Designing a nanobody against a MaoC-like domain-containing protein

The surface covered by this nanobody on its target, a MaoC-like domain-containing protein from Bacillaceae, has two main parts. One is a strand whose backbone is available for hydrogen bonding. The other is a neighbouring patch of helices and loops, with nonpolar methionines and alanines among polar and charged residues. All structures and binding outcomes described here are computed predictions, not measurements.

Target sequence: MFNLIQWTIKQEDIESYAHASGDHNPIHTDAEYAIKAGLPGCIAHGMLVMALGSRAIDEWCAEPLTSYDARFQAMTYPDEPLAIKGSWINEEAGKGSVIIENEAGEVKMKGIFTVKR

Starting nanobody: QVQLVESGGGMVQPGGSLRLSCAASGFTFGDYDMAWVRRAPGKGPEWVSTIKYVRNEQYYADSVKGRFTISRDNAKNTLYLQMNSLKPEDTALYYCARIQVVTTGGIMTASIYWGQGTQVTVSS

Backbone model:
């Protein structure tokens, strides 16, 4: 029911997150290593994908976000266009859902959030 | 219930300093990684700094390294961010975050609790 938000993660965003978080797993920053590990290239951190959801919730809701839980279901690649979709589960309680998927409809993340009431 | 309350924001001139605090309650504070995340208008969320509960390892975004210092006082259940040499590009709403990541049966889940944020404005 919320307006759809579109976003694309760039490799520079992934590298900035790695520095700020200390998560230097080379599957995120070293394409050769990622390919040897069986991936098509570098992948975004789950936490960075989750952060896109929190930005969307901030744009949808006037109330501040108080809790946010996510389940990651597929890898997210740099330069992959994403659609961020959300709706209320219980609007009176401030509880909603957020889903992030690519153009092909592949779900990357499903989240549940609460905003302050 | 988990609560995070940020304070210490305000208006400051470029080159100035501010110290942010985050009072935590409703959980065992010393068992969790904690972070500061900021949002400037028109930008996505930016992770600024993380302090790990294991050995209190500290990590910083390149944009703030050398200027900001994250710390925690587990006896007071308080997270801090000392911000020195502030620049106009540091203007943002700053959030305290409690982070938990769990992988069970190959499935990764994450939980973040946020405070309301405290506004930092750097302008001349």
């Amino acid at each position: 029911m919320f307006n759809l938000i579109q976003w694309t993660i760039k490799q520079e965003d992934i590298e900035s997150y790695a520095h700020a978080s200390g998560d230097h797993n080379p599957i995120h920053t070293d394409a050769e290593y990622a390919i040897k590990a069986g991936l098509p290239g570098c992948i975004a951190h789950g936490m960075l994908v989750m952060a896109l959801g929190s930005r969307a919730i901030d744009e949808w809701c006037a109330e501040p976000l108080t809790s946010y839980d996510a389940r990651f279901q597929a890898m997210t690649y740099p330069d992959e266009p994403l659609a961020i979709k959300g709706s209320w589960i219980n609007e009176e309680a401030g509880k909603g859902s957020v889903i992030i998927e690519n153009e092909a409809g592949e779900v990357k993340m499903k989240g549940i959030f609460t905003v302050k009431r | 219930q988990v609560q995070l309350v940020e304070s210490g924001g305000g208006m400051v001139q470029p080159g100035g300093s501010l110290r942010l605090s985050c009072a935590a309650s409703g959980f065992t504070f010393g068992d969790y990684d904690m972070a500061w995340v900021r949002r400037a208008p028109g930008k996505g969320p930016e992770w600024v700094s993380t302090i790990k509960y294991v050995r209190n390892e500290q990590y910083y975004a390149d944009s703030v390294k050398g200027r900001f210092t994250i710390s925690r006082d587990n006896a007071k259940n308080t997270l801090y961010l000392q911000m020195n040499s502030l620049k106009p590009e540091d203007t943002a709403l700053y959030y305290c975050a409690r982070i938990q990541v769990v992988t069970t049966g190959g499935i990764m889940t994450a939980s973040i609790y946020w405070g309301q944020g405290t506004q930092v404005t750097v302008s001349s």

Residues are numbered sequentially along each chain, without an antibody scheme. At the start, the nanobody's third binding loop, CDR3, pairs backbone to backbone with target Tyr68, Ala70 and Phe72, and rests side chains against target Met47 and Met50. CDR2 meets target Ala20, Ser21 and Gly22. In the framework, Trp47 lies against target Tyr17 and Met47, while Arg39 forms a salt bridge with target Asp58. Every substitution is made in the nanobody, on the best design so far, called the baseline.

Problem: What happens on changing tyrosine 113 to phenylalanine in CDR3?

Solution: The substitution is predicted to be tolerated, with no clear gain, so the baseline stays. Tyr113 lies against target Ser67, and without its hydroxyl the ring also touches target Thr66. The added contact makes little difference here.

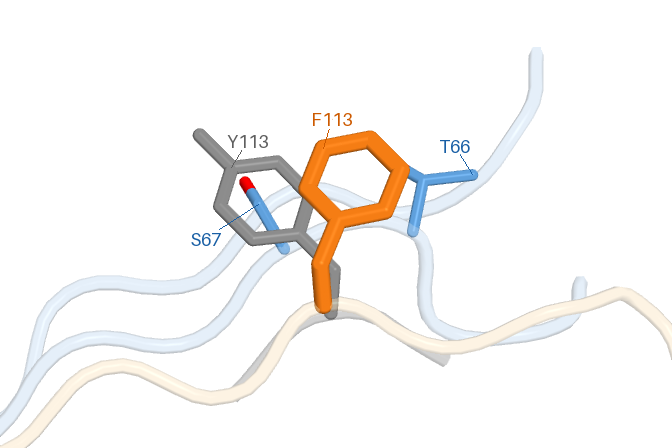
Tyrosine 113 to phenylalanine, with the old side chain gray, the new one orange, and target Thr66 and Ser67 blue. Each close-up shows one of several predicted models, with close polar atoms joined by dashes; the discussion ignores those that don't recur across predictions.

Problem: How does the design fare with threonine 50 to arginine and tyrosine 59 to methionine in CDR2, plus alanine 110 to leucine in CDR3?

Solution: It is a far poorer predicted binder and is dropped. In the baseline, Thr50 hydrogen bonds to the backbone of target Ala20, Tyr59 covers target Ser21 and Gly22, and Ala110 nestles against target Met50 and Phe72. The variant cannot be placed reliably on the target. Crowding at 50 or 110 is plausible, but no single substitution can be blamed.

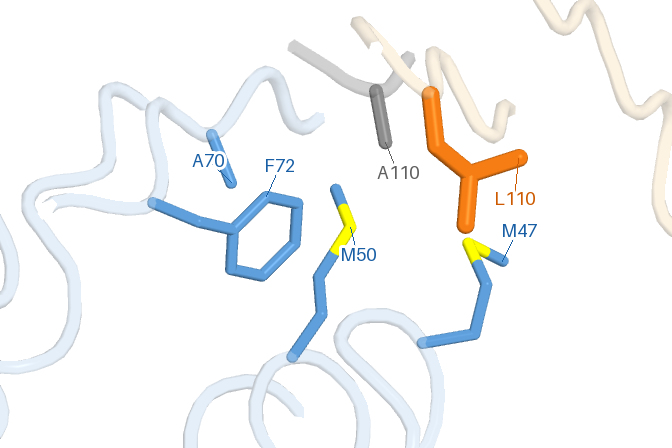
Alanine 110 to leucine, with the variant laid onto the earlier design's pose beside target Met47, Met50, Ala70 and Phe72.

Problem: What about threonine 50 to isoleucine and tyrosine 59 to phenylalanine, with serine 111 to threonine in CDR3?

Solution: This combination is predicted to be severely damaging and is discarded. No dependable arrangement of the complex emerges. Isoleucine lacks the hydroxyl that Thr50 offers to target Ala20, phenylalanine removes another near target Ser21 and Gly22, and threonine adds bulk where Ser111 bonds to target Asp69. Any of these could contribute.

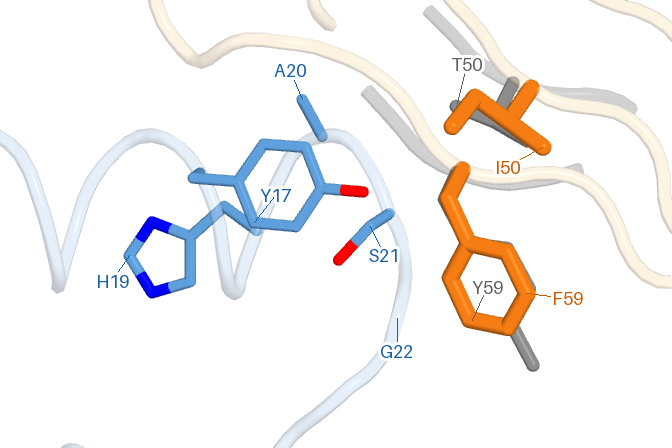
Tyrosine 59 to phenylalanine and threonine 50 to isoleucine, near target Tyr17, His19, Ala20, Ser21 and Gly22.

Problem: Within CDR3, what follows from glutamine 100 to arginine, threonine 104 to arginine and methionine 108 to glutamate?

Solution: Together they are predicted to improve binding, and this variant becomes the baseline. Positions 100 and 104 have no lasting contact with the target before or after. Glu108, like the methionine, leans on target Phe72 and pairs with its backbone. The loop gains charged groups, but its contacts neither explain the improvement nor single out a substitution.

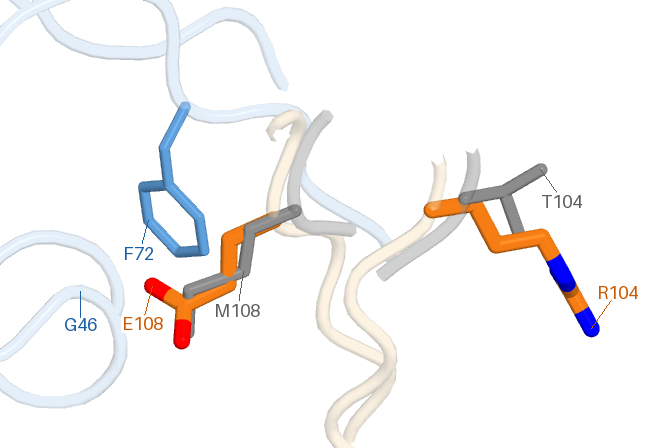
Methionine 108 to glutamate and threonine 104 to arginine, with target Gly46 and Phe72.

Problem: What is the effect of glycine 30 to serine in CDR1?

Solution: Predicted binding is essentially unchanged, and glycine stays. Neither residue engages the target steadily, so the new hydroxyl has no evident partner across the interface.

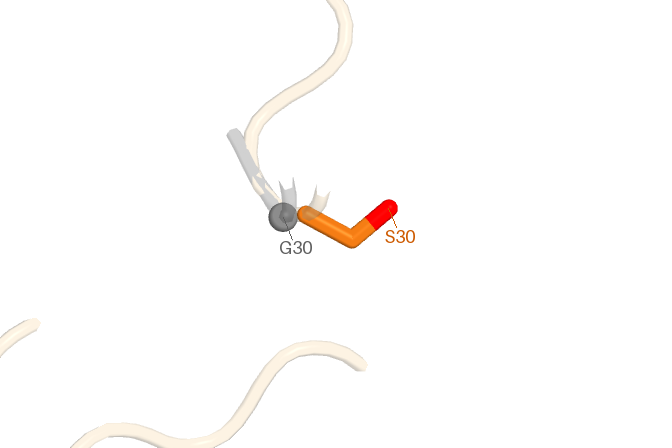
Glycine 30 to serine, with no target residue close enough to draw.

Problem: How does the complex respond to alanine 110 to tyrosine?

Solution: The substitution is predicted to destabilize it, so alanine remains. Tyr110 keeps the backbone bond to target Ala70 and the contacts with target Met50 and Phe72, and also reaches target Gly46 and Met47. Nanobody Tyr113 gains a contact with target Thr66. However, nanobody Val101 leaves target Met47, Ile107 leaves target Arg71, and Glu108 loses its backbone bond to target Phe72. The large ring seems to make room for itself at the expense of the surrounding loop.

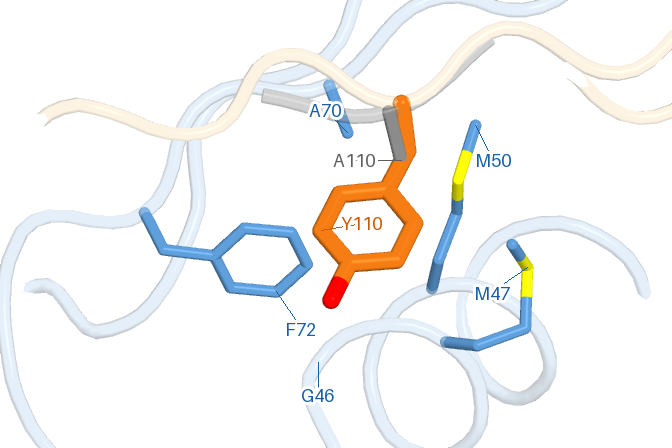
Alanine 110 to tyrosine, among target Gly46, Met47, Met50, Ala70 and Phe72.

Problem: What does serine 111 to threonine do on its own?

Solution: It is predicted to impair binding and is not kept. Thr111 preserves the hydrogen bond to target Asp69 and also presses against that residue, so no lost contact explains the result. Perhaps the extra methyl group sits awkwardly beside the carboxylate.

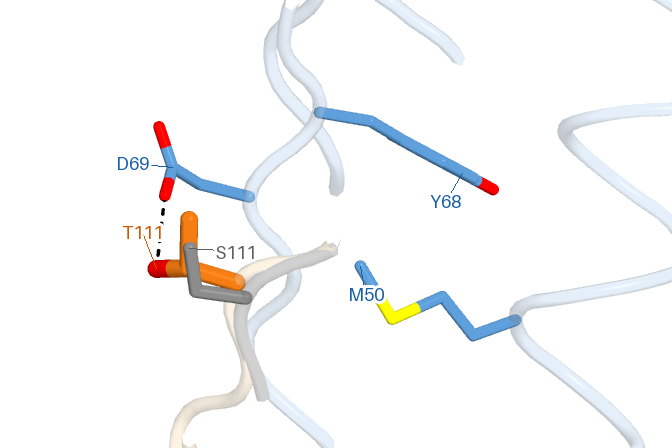
Serine 111 to threonine, with target Met50, Tyr68 and Asp69.

Problem: And what of serine 111 to arginine?

Solution: This variant is also a poorer predicted binder, and serine stays. Arg111 replaces serine's hydrogen bond with a salt bridge and close contact to target Asp69. Nanobody Trp114 now touches target Tyr68, but Ala110 parts from target Met50. Taken with the threonine result, this suggests that small size matters more at 111 than complementary charge.

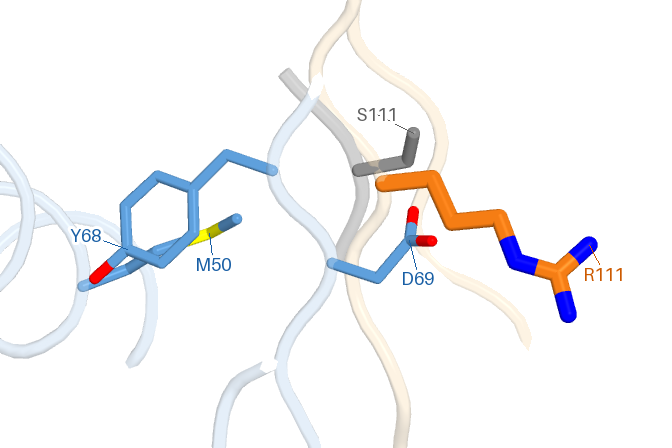
Serine 111 to arginine, with target Met50, Tyr68 and Asp69.

Problem: What comes of changing glutamate 108 to leucine?

Solution: The change is predicted to be highly damaging and is rejected. Glu108 holds target Phe72 through both packing and a backbone bond, whereas the leucine variant finds no trustworthy placement. Methionine made those same contacts, so nonpolar character alone is an unlikely explanation. Leucine's branching may matter, alongside the lost charge.

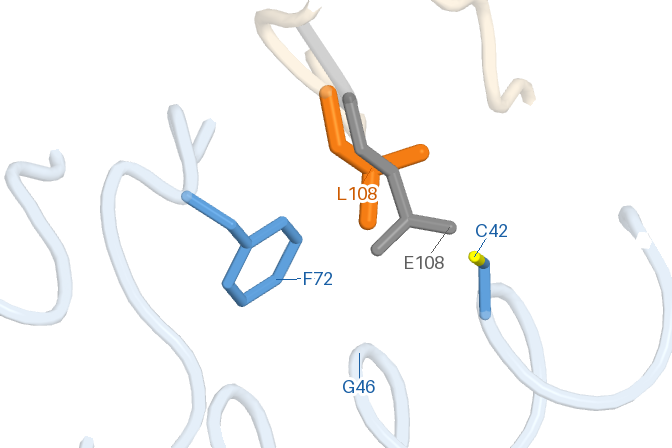
Glutamate 108 to leucine, near target Cys42, Gly46 and Phe72.

Problem: What does tyrosine 113 to phenylalanine do on the present baseline?

Solution: This time it is predicted to be advantageous, and it is carried forward. As before, the ring goes from touching target Ser67 to touching both Thr66 and Ser67. The local contacts therefore do not explain the different outcome. The nanobody now carries Arg100, Arg104 and Glu108, which suggests that a substitution's value can depend on the rest of its loop.

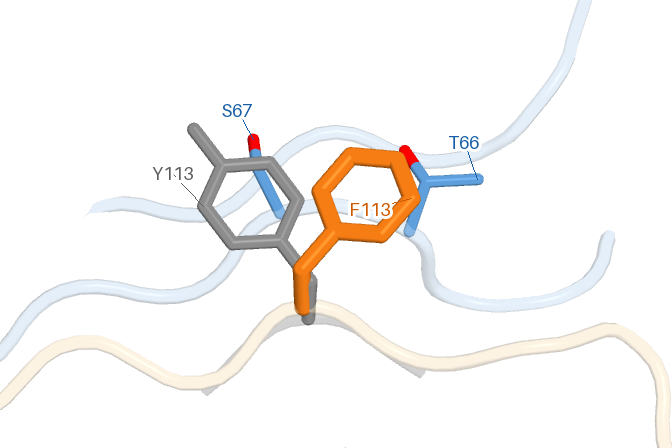
Tyrosine 113 to phenylalanine, beside target Thr66 and Ser67.

Problem: How does threonine 109 to tyrosine, also in CDR3, affect the design?

Solution: The variant is a better predicted binder and becomes the baseline. Both residues rest against target Arg71. An aromatic ring offers a broader surface to arginine's long side chain and can attract its positive charge, which may explain a gain without any new partner.

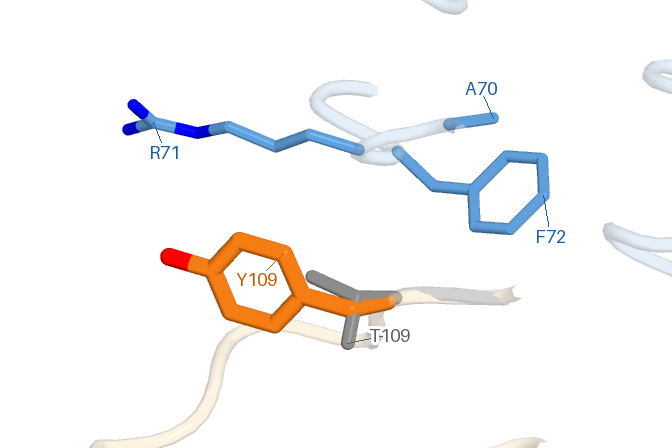
Threonine 109 to tyrosine, with target Ala70, Arg71 and Phe72.

Problem: What happens further along the loop with isoleucine 112 to tyrosine?

Solution: It is predicted to destabilize the complex greatly, so isoleucine is retained. Ile112 sits against target Met47 and Met50 while its backbone pairs with target Tyr68, joining the helical patch to the strand. With tyrosine, the binding geometry is uncertain. A long, rigid side chain with a polar tip probably fits this nonpolar site badly.

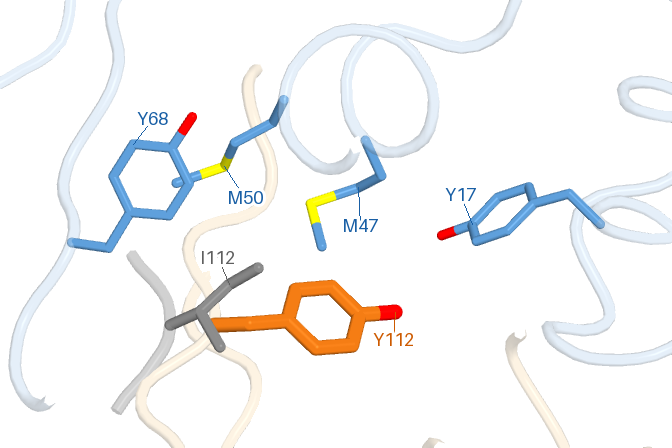
Isoleucine 112 to tyrosine, overlaid on the earlier design's pose with target Tyr17, Met47, Met50 and Tyr68.

Problem: What results from combining tyrosine 109 to phenylalanine, serine 111 to proline and phenylalanine 113 to tryptophan?

Solution: The result is a much poorer predicted binder, and the baseline stands. No credible bound position is found. Proline cannot supply serine's hydrogen bond to target Asp69, and it constrains the backbone in the middle of the paired stretch. Yet the larger ring by target Thr66 and Ser67, or the missing hydroxyl by target Arg71, could also contribute.

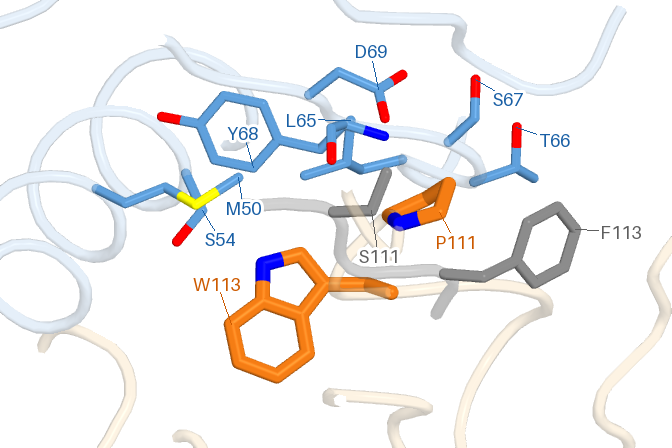
Phenylalanine 113 to tryptophan and serine 111 to proline, overlaid on the earlier design's pose with target Met50, Ser54 and Leu65 through Asp69.

Problem: What does threonine 103 to isoleucine do in CDR3?

Solution: It is predicted to be tolerated without benefit, and threonine is kept. Neither side chain makes persistent contact with the target, so the added nonpolar surface apparently has nothing there to cover.

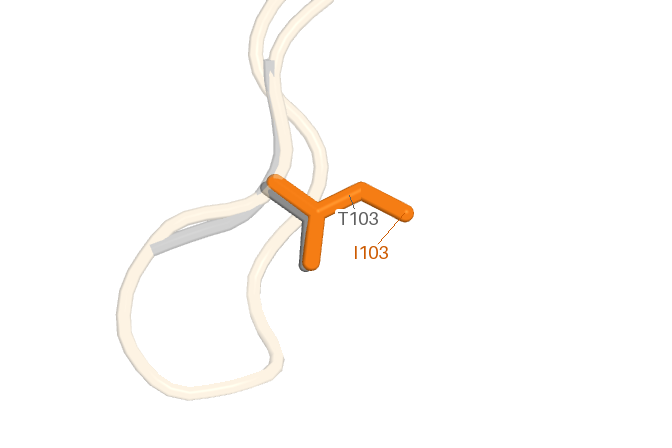
Threonine 103 to isoleucine, with no target residue near enough to show.

Problem: What is the effect of returning phenylalanine 113 to tyrosine?

Solution: The reversal is predicted to impair binding sharply, and phenylalanine stays. The ring keeps target Ser67 but loses Thr66, perhaps because the hydroxyl changes how it settles. That small difference hardly explains so large an effect. The two rings performed alike in the starting design, so the preference appears to depend on the other CDR3 substitutions.

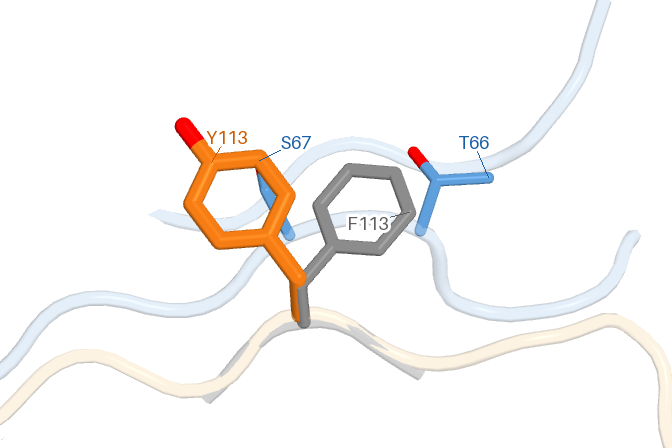
Phenylalanine 113 to tyrosine, beside target Thr66 and Ser67.

Problem: How does the design fare with glutamate 108 to tyrosine?

Solution: The substitution is predicted to be very damaging and is set aside. Tyr108 keeps the packing and backbone bond with target Phe72 and adds a contact with target Gly46, so the contacts show no obvious defect. Considering methionine, glutamate, leucine and tyrosine together, this position may prefer a slender, flexible side chain, possibly helped by a negative charge.

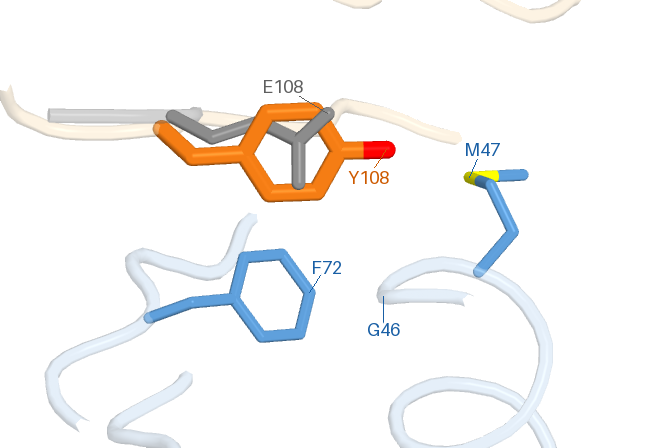
Glutamate 108 to tyrosine, near target Gly46, Met47 and Phe72.

The best design overall carries glutamine 100 to arginine, threonine 104 to arginine, methionine 108 to glutamate, threonine 109 to tyrosine and tyrosine 113 to phenylalanine. It is a far better predicted binder than the start, although its interface is modelled with only moderate confidence.

Final nanobody: QVQLVESGGGMVQPGGSLRLSCAASGFTFGDYDMAWVRRAPGKGPEWVSTIKYVRNEQYYADSVKGRFTISRDNAKNTLYLQMNSLKPEDTALYYCARIRVVTRGGIEYASIFWGQGTQVTVSS

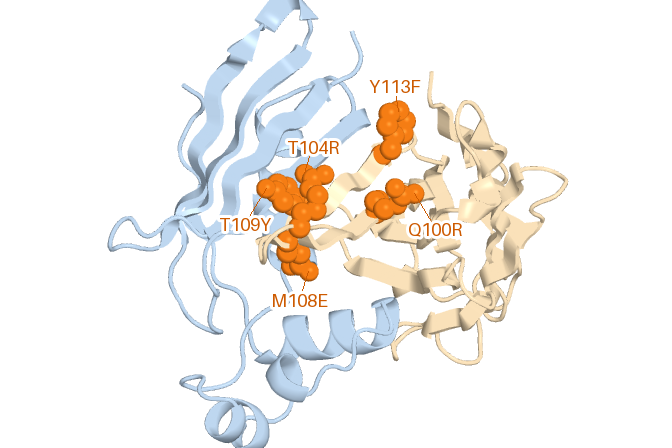
The whole final complex, with the target pale blue, the nanobody pale orange, and side chains that differ from the start as orange spheres.

What, then, does this target want from a binder? The predictions favor a stretch of backbone paired along its strand, with nanobody positions 108, 110, 112 and 114 bonding to target Phe72, Ala70, Tyr68 and Thr66 respectively. Among the side chains tried, they prefer glutamate at 108, small alanine at 110, and nonpolar isoleucine at 112 against the target's methionines. Between these, they favor tyrosine at 109 on target Arg71, small polar serine at 111 for target Asp69, and, in the altered loop, phenylalanine at 113 over target Thr66 and Ser67. Nanobody Arg100 and Arg104 belong to the favored design, but their separate contributions are unknown.

Around this stretch, the favored design keeps Thr50 and Tyr59 against target Ala20 to Gly22, though these were changed only in combinations. It also retains untested framework contacts, including Arg39 with target Asp58 and Trp47 with target Tyr17 and Met47. The predictions argue against leucine or tyrosine at nanobody position 108, tyrosine at 110 or 112, and larger residues at 111, even where the new side chain touches more of the target.